Fitting a minibinder to a NitT/TauT family ATP-binding protein

This site on a Rhodobacterales NitT/TauT family transport system ATP-binding protein posed a problem of mixed chemistry. Leucines and aromatic rings lay among lysine, arginine and acidic side chains, so a binder had to cover greasy surface while accommodating nearby charges.

Target sequence: MARPVALDTGGAAIRCEAVTKSFGKVAAVASITVTLAAGRTTALVGPSGCGKSTILRMIAGLEAPDSGTILLGSDPPKAVARRGGLAMAFQDPSLLPWRDVRANVALGAELARKPADAVDTLIELVGLGGFAGHRPAELSGGMRQRAAIARSLVSAPEILLLDEPFGAVDAMTRSRLNAELPPLWRDRGTTAVLVTHSVEEAVVLSDRVLVLSDRPARIVADIAIDLAPDQRGHDTQAVRALAQDVFSTLELKD

Starting binder, 88 residues: DDDYDEYLKEILEEFIEELFESEPFRKSKDERDKKFVTELREDIEDDDVDIEEVYEKFKKKLSKLSKEIKPIFQWLMFVLLLLIDDDD

Folding the sequences together gives this model.
């Protein structure tokens, strides 16, 4: 029988050791060494095209590093993925066009070999109530992103990787989801990595922000987000102050 | 373990069958798309097939697929990747 939730060992630290990546002659990731703490959410921010998504894909095991190692806890990414412990919301939602929303969200549980009990609850939470029987062609870009987010959460993963998860979502819905979704993974001790170009979103959603250079990506700043839950509203002074610090760091790296 | 590989293979087969029988794909007039799915189905049905060779073969062909179906195959490629043996 599984231990109670209080174990908080559902997530694992993400350990990158001297990780590099190139595509032909184009260097995408310079040597990156970092440990992302278990049970915490880390955001990656940086210029467009700087290698953020490449780093995320390497953590997911979808892209092999040229050199260095990535471990999720003591395991390679593929081992974690095979036991259903890793989920990703892609920048491209990658919904199956022959499946409706319900069946697309359930795919996350299928691949993880887990029960699909949360599917309908997550569809409602991401604001797709009434659309469970609709196919992707009937959805807006923002609706497709929200379905992909629900799919990534349905398995209650150890490692959650979010690549621009709200980029096509309208501002009001994005604000609501930023408040409502993080408890779903934080309360279970999930280790999350968020790629976003929204500095405020990074501050609101994460415990740590890593600022990346232009390509080839290097970590050029490492900013702790020490905010209590009641300080994490998009309109709070604390969020605005930290967002300005991150934004100033990004401007200096130009 | 062995049980998980068989599970992934069943998912892969079901996923390919869903795609093959899906109305949007059946209505596609792109013969490259149809050849791609038929070839993948045949490869997966071959008990002696080298999954890594299948993965690399289809990775090379992705750029030739119509833009309509290219994103669809991310999950197929993901499942194939999970089936590849790490013990090289």
């Amino acid at each position: 029988m599984a231990r109670p939730v209080a174990l908080d060992t559902g997530g694992a630290a993400i350990r990158c050791e001297a990780v590099t990546k190139s595509f032909g002659k184009v260097a995408a990731v310079a040597s990156i060494t970092v440990t992302l703490a278990a049970g915490r959410t880390t955001a990656l921010v940086g210029p467009s095209g700087c290698g953020k998504s490449t780093i995320l894909r390497m953590i997911a095991g979808l892209e092999a590093p040229d050199s260095g190692t990535i471990l999720l806890g003591s395991d390679p990414p593929k081992a974690v993925a095979r036991r259903g412990g890793l989920a990703m919301a892609f920048q491209d939602p990658s919904l199956l066009p022959w499946r409706d929303v319900r069946a697309n969200v359930a795919l996350g549980a299928e691949l993880a070999r887990k029960p699909a009990d949360a599917v309908d609850t997550l569809i409602e939470l991401v604001g797709l109530g009434g659309f469970a029987g609709h196919r992707p062609a009937e959805l807006s870009g923002g609706m497709r992103q929200r379905a992909a987010i629900a799919r990534s959460l349905v398995s209650a993963p150890e490692i959650l990787l979010l690549d621009e998860p709200f980029g096509a979502v309208d501002a009001m819905t994005r604000s609501r989801l930023n408040a409502e979704l993080p408890p779903l993974w934080r309360d279970r001790g999930t280790t999350a990595v968020l790629v976003t170009h929204s500095v405020e979103e990074a501050v609101v959603l994460s415990d740590r922000v890593l600022v990346l250079s232009d390509r080839p990506a290097r970590i050029v700043a490492d900013i702790a987000i020490d905010l209590a839950p009641d300080q994490r509203g998009h309109d709070t002074q604390a969020v605005r102050a930290l967002a300005q610090d991150v934004f100033s760091t990004l401007e200096l790296k130009d | 373990d062995d049980d998980y590989d068989e599970y992934l293979k069943e998912i892969l087969e079901e996923f390919i069958e869903e795609l093959f029988e899906s109305e949007p794909f059946r209505k596609s007039k792109d013969e490259r798309d149809k050849k791609f799915v038929t070839e993948l189905r045949e490869d997966i049905e071959d008990d002696d097939v080298d999954i890594e060779e299948v993965y690399e073969k289809f990775k090379k062909k992705l750029s030739k697929l119509s833009k309509e179906i290219k994103p669809i195959f991310q999950w197929l490629m993901f499942v194939l990747l999970l089936l590849i043996d790490d013990d090289d």

All structures and binding outcomes here were computed, and none was checked by experiment. Each mutant was compared with the reference, the best design up to that point. Mutated residues belong to the binder, and the partners they touch belong to the target.

Y4V replaced a first-helix tyrosine that lay against R82 and R113 and hydrogen-bonded to the R82 backbone. Per the model, binding moved upward, and the mutant became the reference. Valine kept only the packing on R82, so the hydrogen bond was apparently dispensable, although the contacts did not explain the gain.

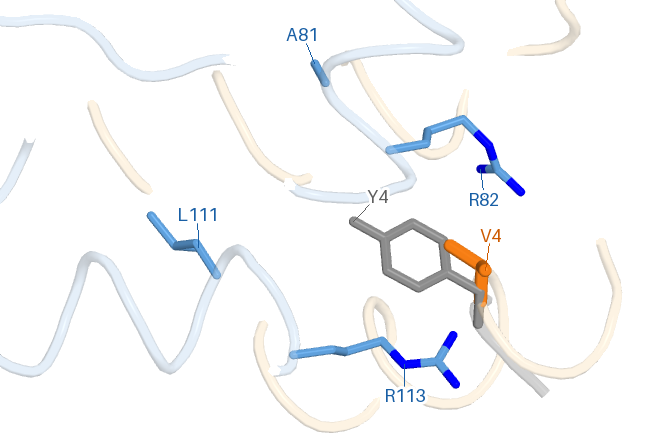
Y4V near target R82 and R113, with the old side chain gray, the new one orange and target residues blue. In every panel, a dashed line is a polar contact in that particular model; a bond that most other predictions lack is treated as absent in the text.

I72L+L81K altered the fifth helix, where I72 touched L96 and W98, and L81 touched L62. The change seemed to hurt predicted binding badly. L72 kept only W98, while K81 still reached L62. A charge beside that leucine and near the target's K78 may have been costly, but either mutation could have been responsible.

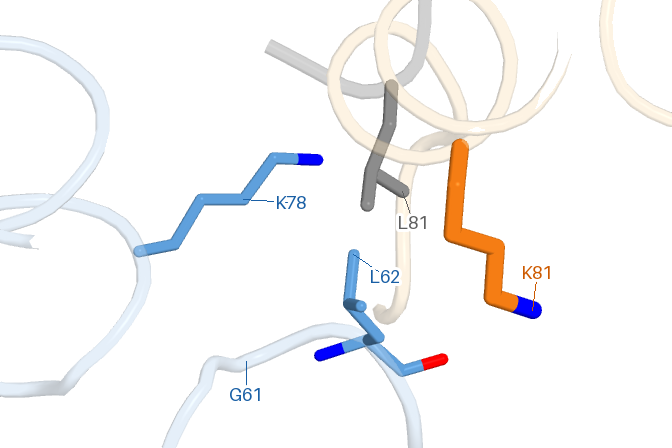
L81K near target G61, L62 and K78.

D5E+W75F changed an aspartate paired with R82 and a tryptophan that contacted L107, L111, R151 and S94, hydrogen-bonding to the S94 backbone. With these swapped in, the design ended up a far weaker predicted binder. E5 kept the salt bridge, F75 lost S94, and binder residues D1, V4 and L82 lost contacts with R82. Either site could have contributed.

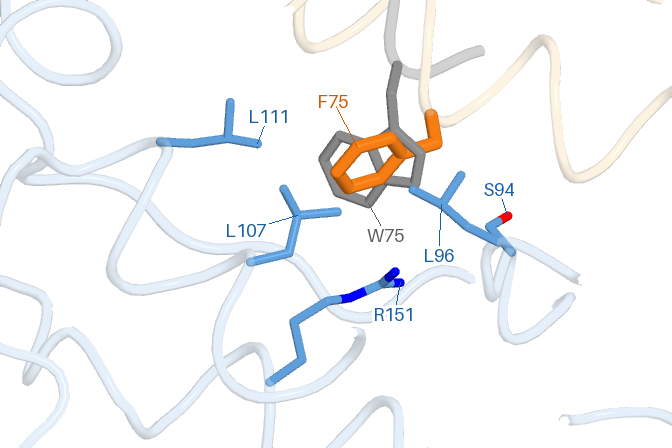
W75F among target S94, L107, L111 and R151.

F15L+W75F paired the same tryptophan replacement with mutation of a first-helix phenylalanine resting on L107 and L111. Were the binder to take on both, the model predicted, binding would improve, so both entered the reference. L15 only grazed the target, and F75 again lost S94. Elsewhere, binder E52, Y55 and P71 gained contacts with K78, L62 and D92, respectively. Smaller side chains may have let the binder settle differently. Since F75 was acceptable here, the earlier loss may have reflected D5E or crowding by binder F15.

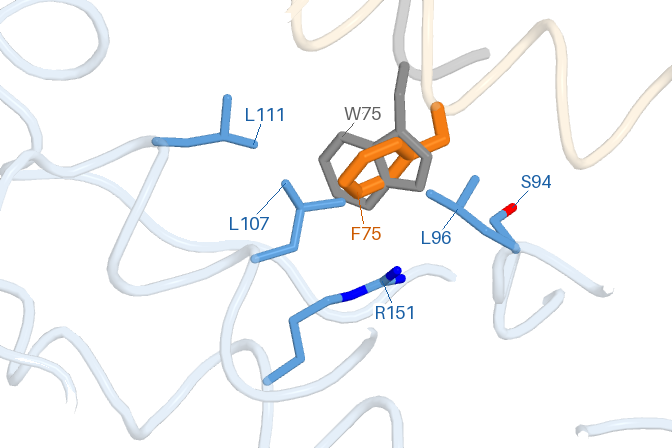
W75F beside target L96, L107, L111 and R151.

D1E+L81T changed a terminal aspartate that brushed R82 and a leucine lying against G61, L62 and K78. Modelled binding moved neither up nor down appreciably, and the reference stayed. E1 remained peripheral and T81 kept only L62, suggesting that a smaller, uncharged side chain sufficed there.

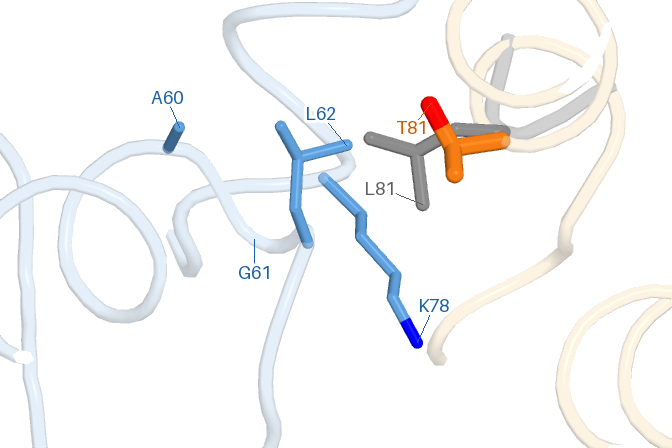
L81T near target G61, L62 and K78.

L8I exchanged a first-helix leucine touching L111 for its isomer. The change seemed to do little to predicted binding and was not kept. Isoleucine also touched L111, and a new salt bridge between binder E14 and R99 brought no evident benefit.

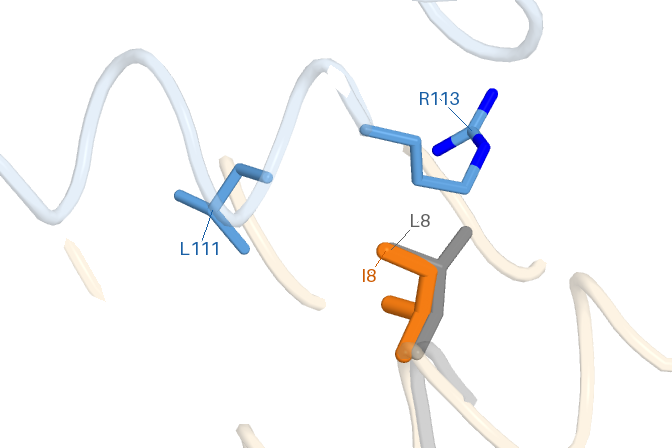
L8I near target L111 and R113.

V79I enlarged a fifth-helix valine that sat against L111. With isoleucine swapped in, the design ended up a weaker predicted binder. The L111 contact persisted, but the binder's E52–K78, Q74–S94 and F78–L86 contacts with the target disappeared. The extra carbon probably disturbed a snug fit.

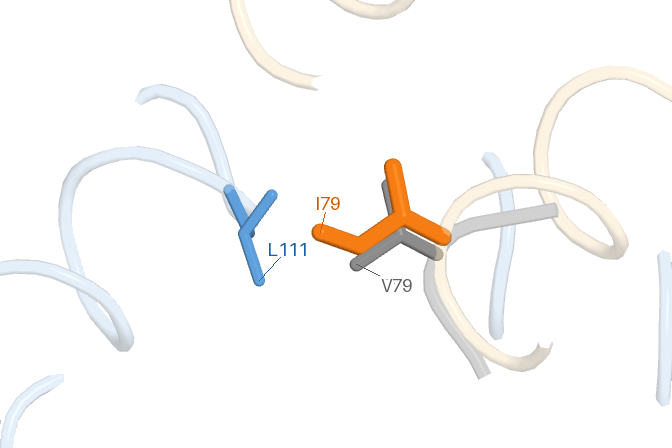
V79I beside target L111.

F78L+D86N changed a fifth-helix ring lying on L86 and F90, and a tail aspartate touching P76 and K78. Were the binder to adopt the pair, the expected result would be a loss of binding. L78 had no lasting contact, and N86 scarcely reached K78. Leucine may have been too short to replace the ring, though removing a negative charge near lysine could also have mattered.

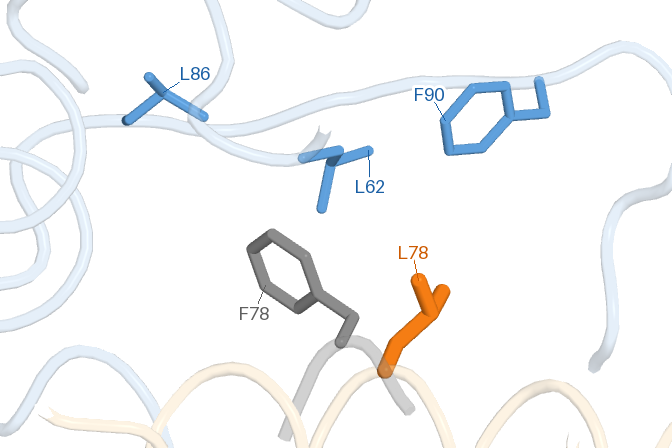
F78L near target L62, L86 and F90.

L76Y+L82M changed two fifth-helix leucines. L76 had no stable partner, whereas L82 touched A81 and L111 and made a backbone hydrogen bond to R82. Per the model, binding rose, and both mutations joined the reference. Y76 now reached W98, while M82 kept the old contacts and added packing on R82. An aromatic partner for tryptophan and a flexible chain along arginine were both plausible gains, but neither was tested alone.

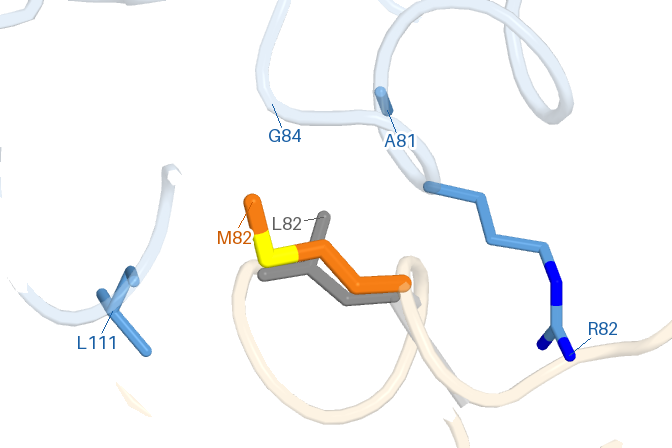
L82M among target A81, R82 and L111.

D86E lengthened the tail residue resting against K78. The change seemed to leave predicted binding about level, and it was not retained. Glutamate formed a salt bridge with K78 and touched A79. An ion pair on a mobile tail may have gained little over contact with water.

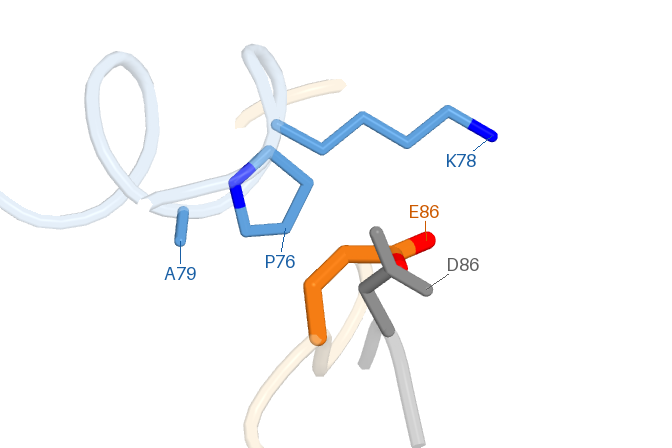
D86E near target K78 and A79.

L8K+I11L changed a leucine now only skimming R82, L111 and R113, and a first-helix isoleucine lying on E110 and L111. With both swapped in, the design ended up a weaker binder in the model. L11 kept its partners. K8 hydrogen-bonded to the R82 backbone but approached the positive R113, and binder D5 lost its salt bridge to R82. Repulsion or the altered shape at position 11 could have been the cause.

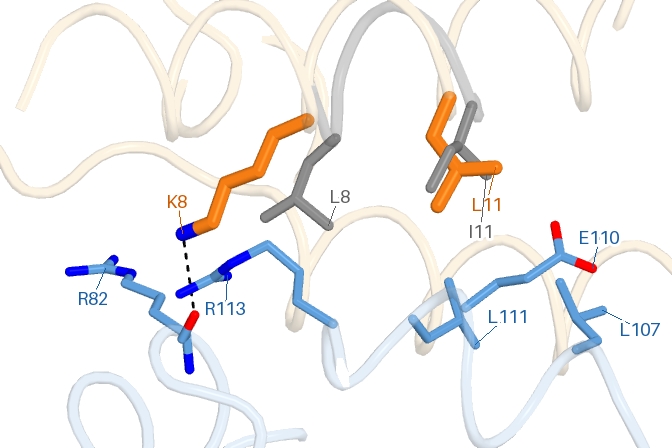
L8K+I11L near target R82, E110, L111 and R113.

Q74E added charge to a fifth-helix glutamine that touched F90 and hydrogen-bonded to S94. Were the binder to carry it, predicted binding would be essentially unchanged, so the reference stood. Glutamate kept F90 and exchanged the hydrogen bond for a salt bridge with R57, apparently an even trade.

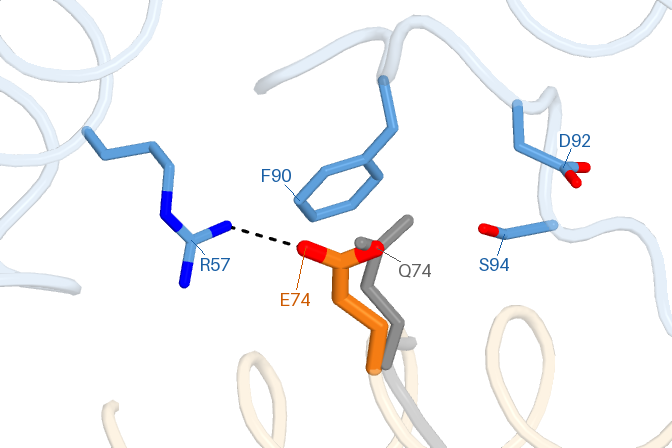
Q74E among target R57, F90 and S94.

P24Q+L81P changed a second-helix proline touching P97 and the leucine against G61, L62 and K78. Per the model, binding fell sharply. Q24 still touched P97, P81 kept only L62, and binder P71 lost D92 and S94. Threonine had been tolerated with the same lone contact, so proline's distortion of the helix was a likelier cause, although P24Q could have contributed.

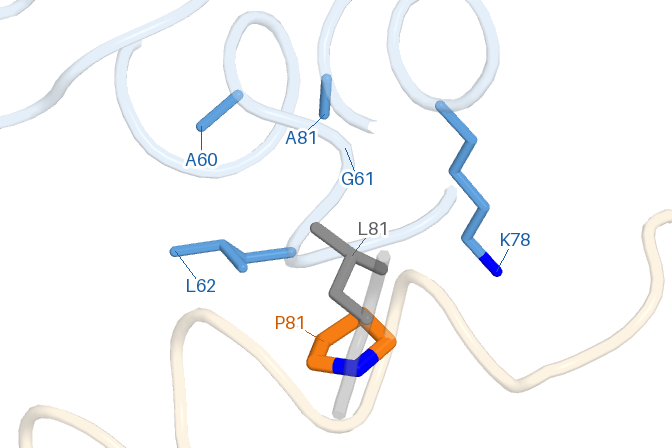
L81P near target G61, L62 and K78.

L8K+D85P revisited the leucine skimming R82, L111 and R113, along with a tail aspartate that lacked a steady partner. The change seemed to make little predicted difference and was left out. K8 again bonded to the R82 backbone, this time without the close approach to R113, and P85 brushed R82. Lysine at position 8 was therefore not necessarily harmful.

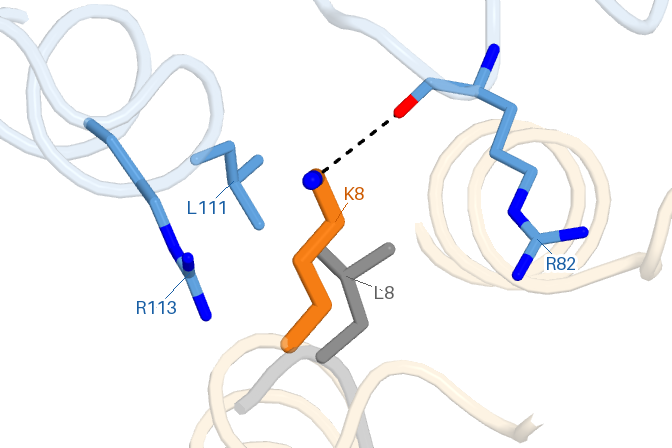
L8K near target R82, L111 and R113.

S22M+Y55D changed a loop serine against W98 and a fourth-helix tyrosine that lay on L62 and hydrogen-bonded to its backbone. With these swapped in, the design ended up a far weaker predicted binder. The model could not place it reliably, so no new contacts could be read. Crowding at W98 or a charge replacing the ring at L62 were possible causes.

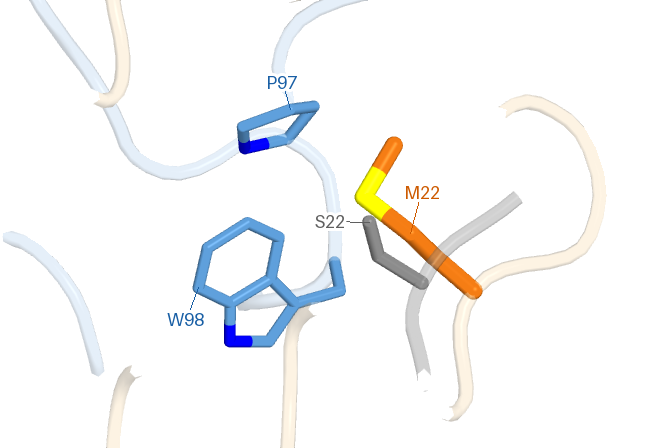
S22M near target P97 and W98.

E18R+P24G changed the proline touching P97 and a first-helix glutamate that packed and hydrogen-bonded with W98 and paired with R99. Were the binder to take on both, the predicted result would be a large loss of binding. The binder shifted, R18 touched only P97, G24 lost steady contact, and binder D5 and Y7 lost their interactions. Reversing the charge facing R99 was a plausible cause, though glycine may also have loosened the second helix.

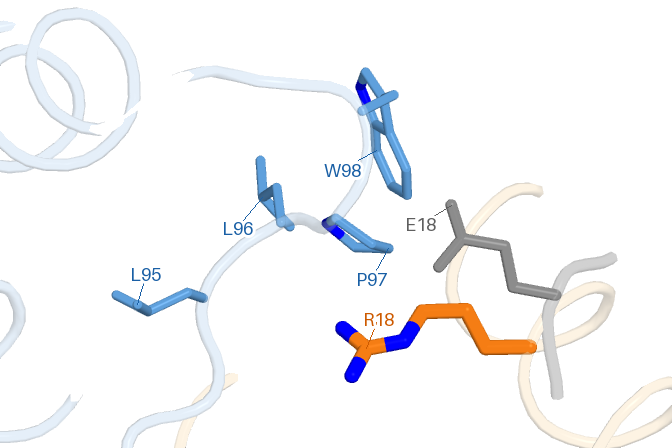
E18R near target P97 and W98, with the old binder laid onto the new pose.

The best design carried Y4V+F15L+W75F+L76Y+L82M. It had a confidently modelled interface and was predicted to bind far better than the start.

Final binder: DDDVDEYLKEILEELIEELFESEPFRKSKDERDKKFVTELREDIEDDDVDIEEVYEKFKKKLSKLSKEIKPIFQFYMFVLLMLIDDDD

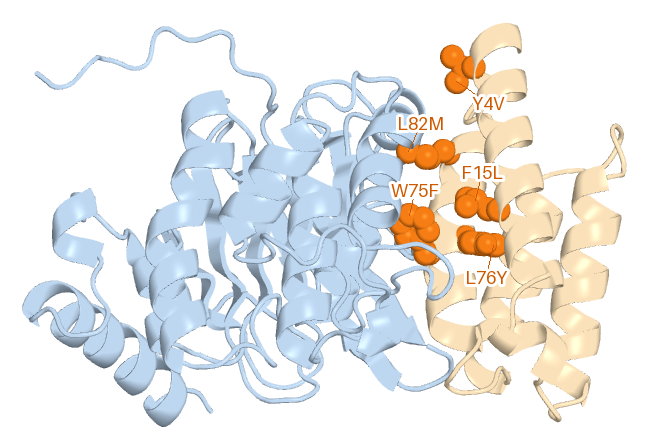
The final complex, with the target pale blue, the binder pale orange and side chains that differ from the start as orange spheres.

The predictions favored a well-fitted hydrophobic face on the binder's fifth helix: F75 against target L107, L111 and R151, a ring at 78 against L86 and F90, a small valine at 79 against L111, and methionine at 82 along A81 and R82. Around target W98 they favored binder Y76, I72, a small residue at 22 and an acidic E18 that also paired with R99. Binder Y55 covered target L62, P24 met P97, and D5 paired with R82. Much of this evidence came from paired mutations, so individual roles remained inferences.

The predictions argued against extra bulk at binder position 79 and, less directly, against lysine or proline at 81, a positive charge at 18, and replacing P24 or the rings at 55 and 78. New salt bridges from positions 74 and 86 brought no predicted gain.